Designing a minibinder for ribosomal protein uS15c

The target is uS15c, a protein of the small ribosomal subunit in plant chloroplasts. Its binding site spans helices and adjoining loops, where lysines and arginines lie among aliphatic and polar side chains.

Target sequence: MYFHPDNMSSAEKLKIELAKVRDEFKMSDSDCGSGRVQVAQLTTKIKHLSSVLHKKDKHSIKGLQAMVQRRKRILKYLRRTDWDSYCLVLSKLGLRDNPNYKH

Starting binder, 83 residues: PSEEEIEDFLEIMREIAEFFEESGEDPEDLADVFYTLFSEFFPDGPDEFFSDFYDILQAAIESGDSFDFEAFAEAFIELFENQ

Structure prediction before any mutation:
């Protein structure tokens, strides 16, 4: 039995994208949790969850809230402490500089 | 964005606002979620459009102890009509 990309569930597609994003944003082969990787993975998960919100799961809303807040905290930290990583993630992920990040 | 896309987005936001009100969550957290969703649904908008959206989010919080969704929705629709 073979799985084709066309037959993959959205959860399976998400796992593949998360692995690709980790590899793209890691600072070294051993980097699994840097600010760049965490923002990139949270953004991938947020995009996926946003695309399915019309299916209206209360657990999904709570999960979205948590990911948005966590990404915000990491972005504020990167903006303050690692400008190069901040600019990289905004550019590569298509994120906008948010007024709340400047504080 | 089409009228259908605007209405679909508002319906999603209405359900999220109801969840936050039922859960007693902070309106600022709701606004952060709304800003994030707006970025995902309308990614190609100019920066001024996003600045205006942020302002109507803040106005909806400042009008009371909770998020005034009906005031927000009216301002949101006007945002597209004036652009």
């Amino acid at each position: 039995m073979y799985f084709h990309p066309d037959n993959m569930s959205s959860a399976e597609k998400l796992k593949i994208e998360l692995a690709k994003v980790r590899d793209e944003f890691k600072m070294s082969d051993s980097d699994c949790g840097s600010g760049r990787v965490q923002v990139a993975q949270l953004t991938t998960k947020i995009k996926h969850l946003s695309s399915v919100l019309h299916k209206k799961d209360k657990h999904s809303i709570k999960g979205l809230q948590a990911m948005v807040q966590r990404r915000k905290r990491i972005l504020k930290y990167l903006r303050r402490t690692d400008w190069d990583s901040y600019c990289l993630v905004l550019s590569k992920l298509g994120l906008r500089d948010n007024p709340n990040y400047k504080h | 964005p089409s009228e259908e896309e605007i209405e679909d987005f508002l319906e999603i936001m209405r359900e999220i606002a109801e969840f936050f009100e039922e859960s007693g969550e902070d309106p600022e957290d709701l606004a952060d979620v709304f800003y994030t969703l707006f970025s995902e649904f309308f990614p190609d908008g100019p920066d001024e459009f996003f600045s205006d959206f942020y302002d109507i989010l803040q106005a909806a919080i400042e009008s009371g102890d909770s998020f005034d969704f009906e005031a927000f929705a009216e301002a949101f629709i006007e945002l597209f009509e004036n652009q």

The binder's first two helices lie against the target's helical surface, while its third helix and the preceding loop meet the region around target Arg96. All structures and binding outcomes here are computed, and none has been measured. Each step mutates the binder and is compared with the best design so far.

The first step changes Ser39 to Glu in the second helix, and is predicted to improve binding. Serine has no lasting contact, whereas the longer, negatively charged glutamate forms a salt bridge with target Arg71. This pairing probably explains the gain, although binder Glu22 loses its bridge to target Lys58. The mutation is kept.

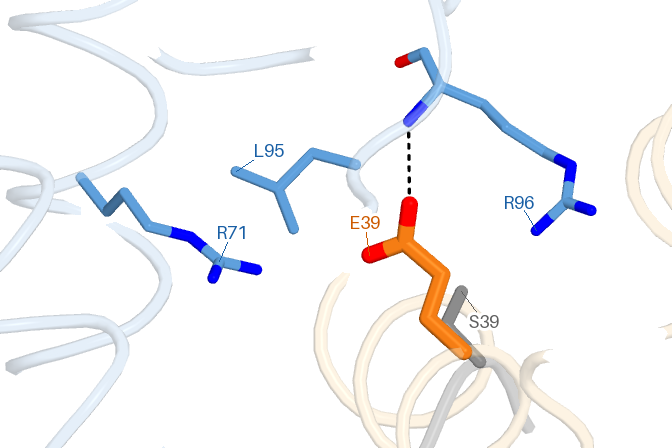
Ser39 to Glu near target Arg71, Leu95 and Arg96, with the old side chain gray, the new one orange and target residues blue. Here and below, any dashes link polar atoms that lie close in one sampled model; the discussion ignores those that don't recur across predictions.

Phe34 to Leu, in the same helix, leaves predicted binding about the same. Neither side chain holds a contact with the target, which may explain the indifference. Phe34 stays.

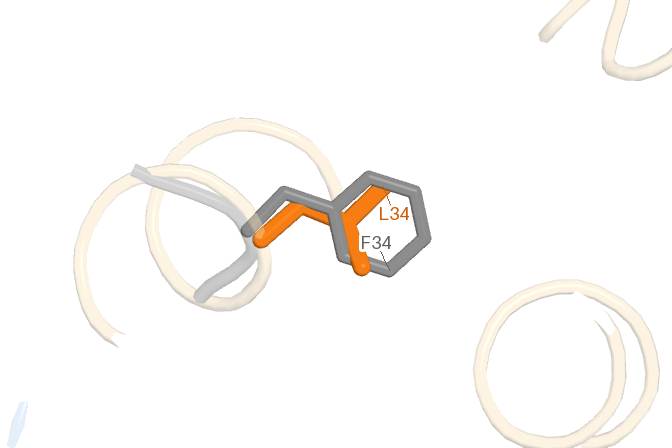
Phe34 to Leu, with no target residue near enough to draw.

Glu39 to Lys with Tyr54 to Phe is predicted to impair binding greatly. The complex can no longer be placed reliably, so only the old contacts can guide us. Lysine would bring positive charge toward target Arg71, and phenylalanine lacks the hydroxyl with which Tyr54, in the third helix, can hydrogen-bond to target Asn100. Either could be responsible.

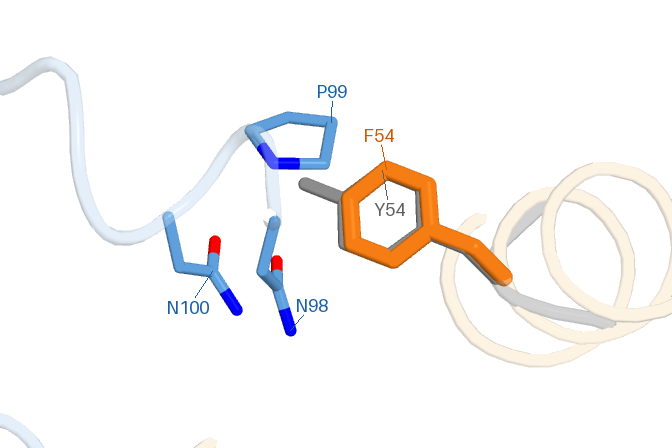
Tyr54 to Phe, overlaid on the earlier pose, with target Asn98, Pro99 and Asn100.

The next step combines Glu25 to Thr and Pro43 to Glu, both in loops, with Asp47 to Trp in the third helix. Predicted binding suffers badly, and the pose becomes uncertain. Glu25 had hydrogen-bonded to target Gln65, while the Pro43 backbone and the Asp47 carboxylate held target Arg96. Tryptophan cannot replace that charge pairing, though its share of the loss is unknown.

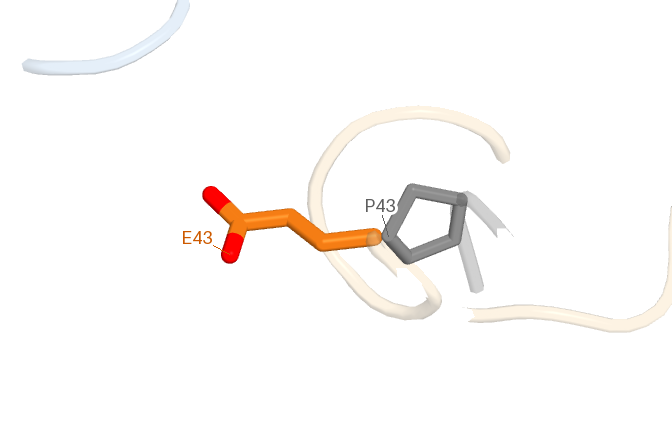
Pro43 to Glu, overlaid on the earlier pose, with no target residue in drawing range.

In the first helix, Phe19 to Leu with Phe20 to Thr is predicted to impair binding. Leu19 still rests against target Lys58 but gives up Ile61, and Thr20 hydrogen-bonds to target Gln65 where a ring had packed. The smaller side chains probably cover this surface less well.

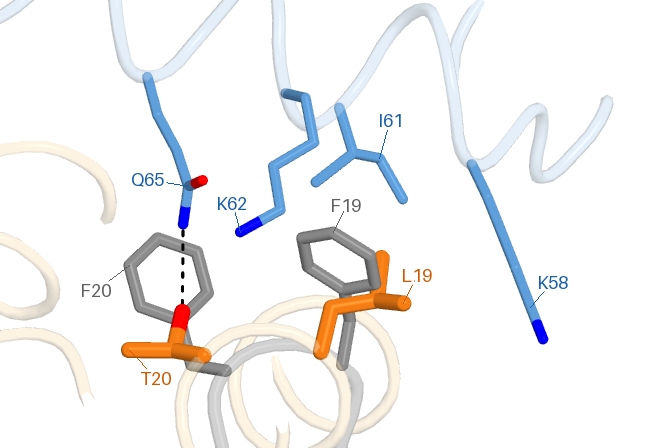
Phe19 to Leu and Phe20 to Thr, with target Lys58, Ile61, Lys62 and Gln65.

Binding is also predicted to weaken with Phe19 to Tyr, Leu37 to Val and Gly45 to Ala. Tyr19 retains target Ile61 while trading Lys58 for Lys62, and Ala45 preserves the backbone hydrogen bond to target Arg96. In the second helix, Val37 only grazes target Ser50, Leu53 and Leu64, against which leucine had nestled. That loosening is a plausible cause, but binder Glu15 and Glu40 also lose salt bridges.

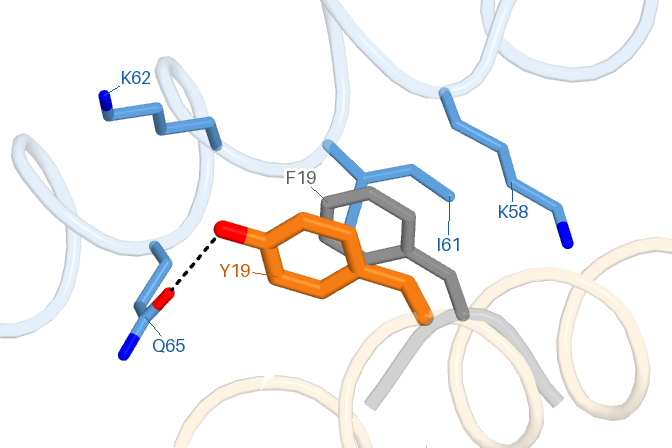
Phe19 to Tyr, with target Lys58, Ile61, Lys62 and Gln65.

Phe41 to His in the second helix, with Pro46 to Ser in the following loop, is predicted to improve binding. Their own contacts hardly explain it: both rings only brush target Ser50, and Ser46 adds a faint touch on target Arg96. The benefit may be indirect, since binder Glu39 now lies against target Leu95 and binder Glu22 regains its bridge to target Lys58. Both mutations carry forward.

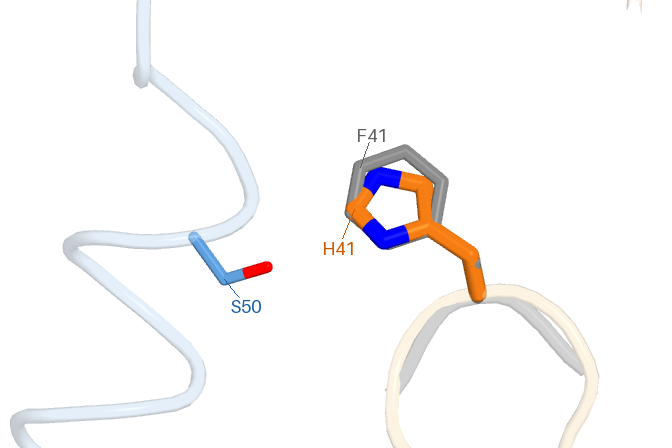
Phe41 to His beside target Ser50.

Made alone, Phe19 to Tyr has little predicted effect and is not kept. Both rings cover target Lys58 and Ile61. This suggests that the earlier three-mutation loss came from position 37 or 45, although the background has since changed.

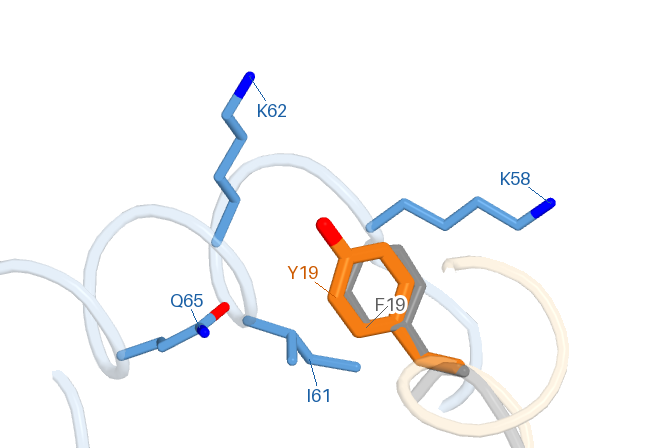
Phe19 to Tyr among target Lys58, Ile61, Lys62 and Gln65.

Tyr54 to Met is predicted to impair binding. Tyrosine sits against target Pro99 and hydrogen-bonds to Asn100, whereas methionine only skims target Asn98 and Asn100. Binder Asp32 and Tyr35 also lose contacts with those asparagines. A rigid ring with a polar tip appears to suit this spot better than a flexible nonpolar chain.

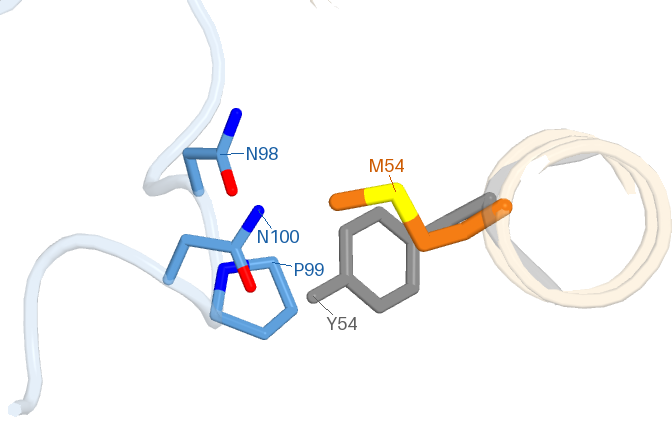
Tyr54 to Met, with target Asn98, Pro99 and Asn100.

With Phe19 to Ala, Glu39 to Ile and Glu40 to Met, predicted binding falls sharply and no dependable pose emerges. The step removes the ring over target Lys58 and Ile61, along with the charges paired with target Arg71 and Lys47. These losses cannot be weighed separately.

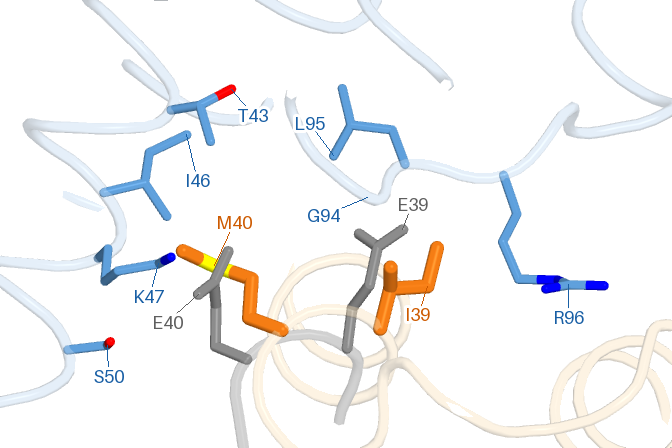
Glu40 to Met and Glu39 to Ile, with target residues including Ile46, Lys47, Leu95 and Arg96.

Phe20 to Ser, Asp29 to Val and Asp32 to Ser together are predicted to impair binding severely. Ser20 hydrogen-bonds to target Gln65, and Val29 meets target Gln69. Ser32, however, makes only glancing contact where aspartate, in the second helix, had paired with target Lys72 and hydrogen-bonded to Gln69 and Asn100. Losing that network probably matters, as may losing the Phe20 ring.

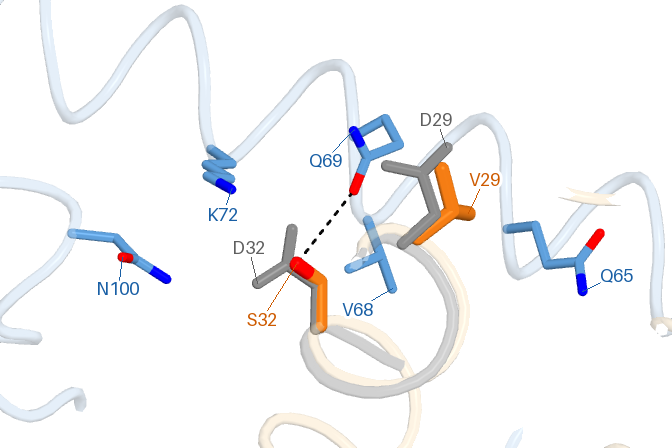
Asp32 to Ser and Asp29 to Val, with target Gln65, Val68, Gln69, Lys72 and Asn100.

Asp29 to Gln, Tyr35 to Phe and Glu39 to Met, all in the second helix, bring a large predicted loss and an unreliable pose. Asp29 had made little contact, and Tyr35 had leaned on target Asn98. The likeliest cause is at position 39, where methionine can reproduce neither the salt bridge to target Arg71 nor the hydrogen bond to the Arg96 backbone.

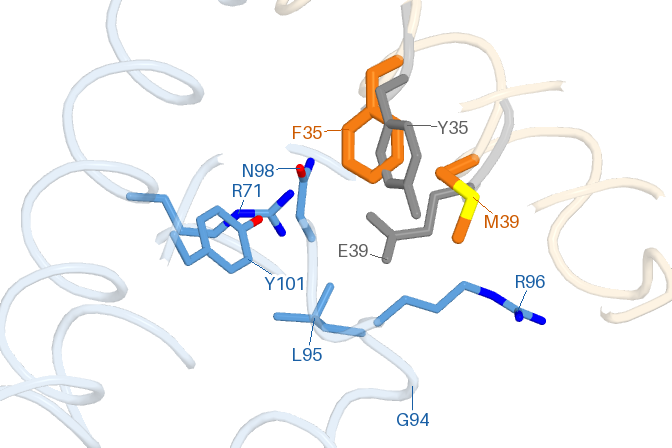
Glu39 to Met and Tyr35 to Phe, overlaid on the earlier pose, near target Arg71, Leu95, Arg96 and Asn98.

Glu11 to Met, Ile16 to Leu and Glu39 to Leu are likewise predicted to impair binding greatly, leaving the binder's placement unclear. In the first helix, Glu11 had touched target Lys55, and Ile16 target Ile61. Every replacement of Glu39 so far accompanies a large loss, which implicates its carboxylate, although other mutations are always present.

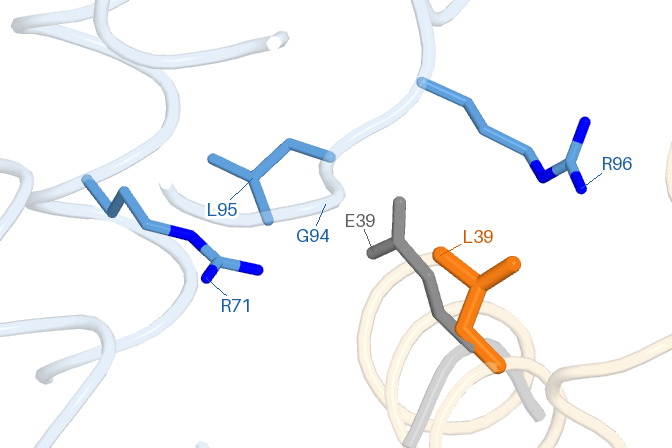
Glu39 to Leu, with target Arg71, Gly94, Leu95 and Arg96.

Combining Glu22 to Gln, Leu37 to Thr and Asp47 to Thr also makes predicted binding far weaker, with no trustworthy pose. The charges that paired with target Lys58 and Arg96 disappear, and a small polar residue replaces the leucine facing target Leu53 and Leu64. Any of these could contribute.

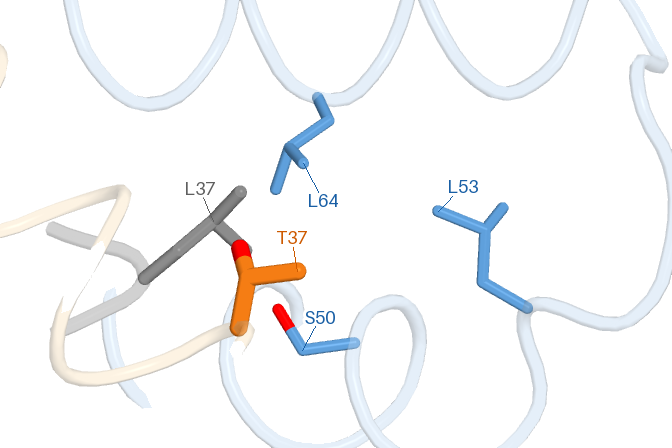
Leu37 to Thr, with target Ser50, Leu53 and Leu64.

Glu15 to Trp in the first helix, with Thr36 to Tyr in the second, is predicted to impair binding. Trp15 exchanges target Lys55 for Lys56, Asp57 and Ile61. Tyr36 extends beyond target Val68 to Ile46 and Leu64, and hydrogen-bonds to Ser50. These broader contacts do not explain the loss, though binder Val33 parts from target Leu64, hinting that the added bulk disturbs the fit.

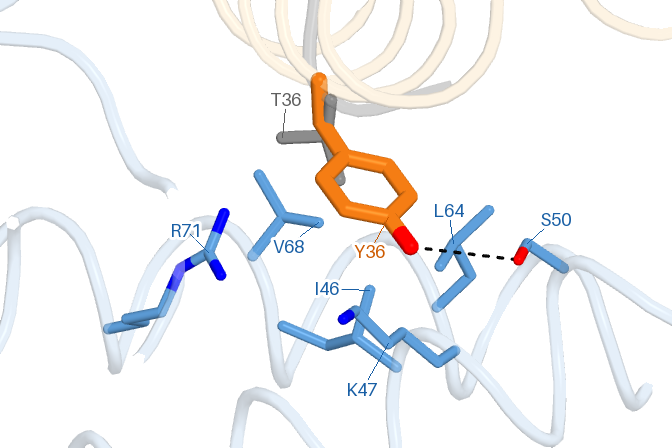
Thr36 to Tyr, with target Ile46, Lys47, Ser50, Leu64, Val68 and Arg71.

Phe50 to Lys, alone in the third helix, is predicted to impair binding drastically, and the pose is no longer credible. The ring had rested on target Arg96. Aromatic faces pair well with arginine, whereas lysine would probably repel it and might also disturb the binder's own packing.

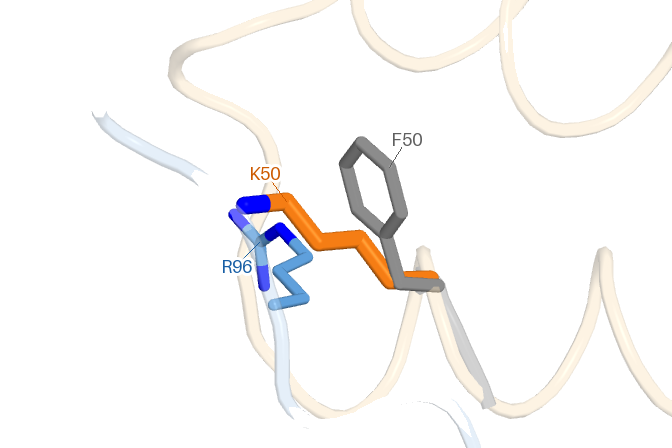
Phe50 to Lys, overlaid on the earlier pose, beside target Arg96.

Asp29 to Glu, Thr36 to Ala and Glu40 to Leu, along the second helix, are predicted to improve binding. The longer Glu29 hydrogen-bonds to target Gln65 and lies against Gln69, both of which aspartate scarcely reached. Ala36 maintains contact with target Val68. Leu40 surrenders the salt bridge to target Lys47 but packs against that residue and Ile46. Better reach and nonpolar contact may both help, and the three mutations are kept as a group.

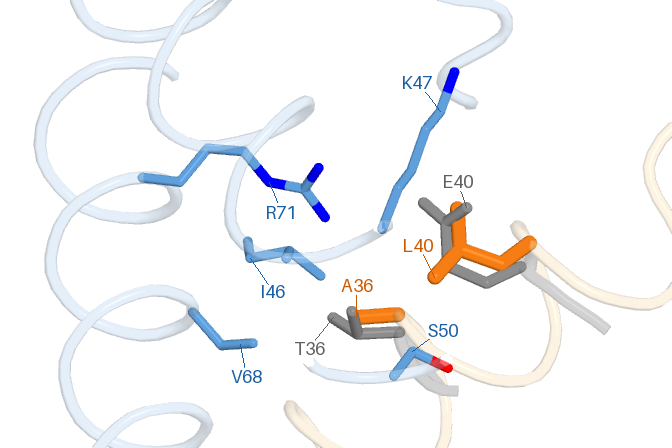
Glu40 to Leu and Thr36 to Ala, with target Ile46, Lys47, Ser50, Val68 and Arg71.

On this background, Phe19 to Tyr again leaves predicted binding essentially unchanged. Tyrosine adds target Lys62 to the existing Lys58 and Ile61 contacts without evident benefit, so Phe19 remains.

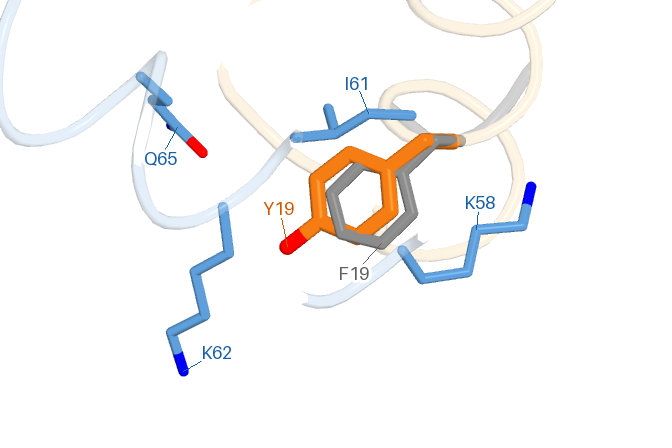
Phe19 to Tyr alongside target Lys58, Ile61, Lys62 and Gln65.

The best design overall carries Asp29 to Glu, Thr36 to Ala, Ser39 to Glu, Glu40 to Leu, Phe41 to His and Pro46 to Ser. Its interface is modelled with confidence, and it is predicted to bind far better than the starting design.

Final sequence: PSEEEIEDFLEIMREIAEFFEESGEDPEELADVFYALFELHFPDGSDEFFSDFYDILQAAIESGDSFDFEAFAEAFIELFENQ

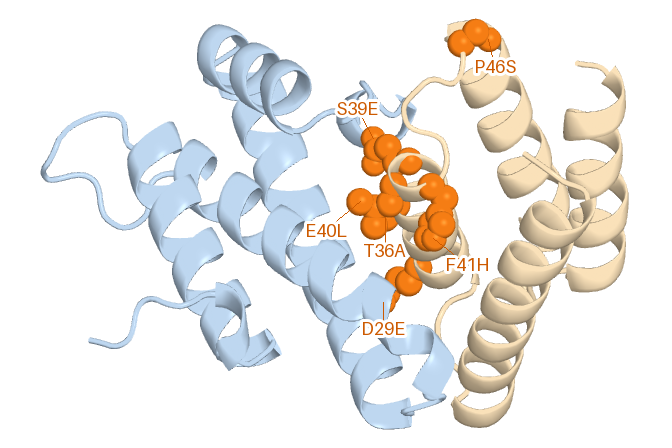
The final complex, with the target pale blue, the binder pale orange and the changed side chains as orange spheres.

Against this target, the predictions favor acidic side chains facing its positive charges, supported by aromatic and aliphatic packing. Single mutations give the clearest support to binder Glu39 at target Arg71, Phe50 at target Arg96 and Tyr54 at target Pro99 and Asn100. Binder position 19 accepts either phenylalanine or tyrosine over target Lys58 and Ile61.

Combined mutations suggest, less firmly, keeping binder Asp32 at target Lys72, Asp47 at target Arg96, Phe20 at target Gln65 and Leu37 at target Leu64. They also favor glutamate at binder position 29, a small residue at 36 and leucine at 40, taken together. The predictions argue against removing the acids at 32, 39 and 47, putting positive charge near target Arg71 or Arg96, shrinking the side chains at 19, 20 and 37, or adding bulk merely to gain contacts.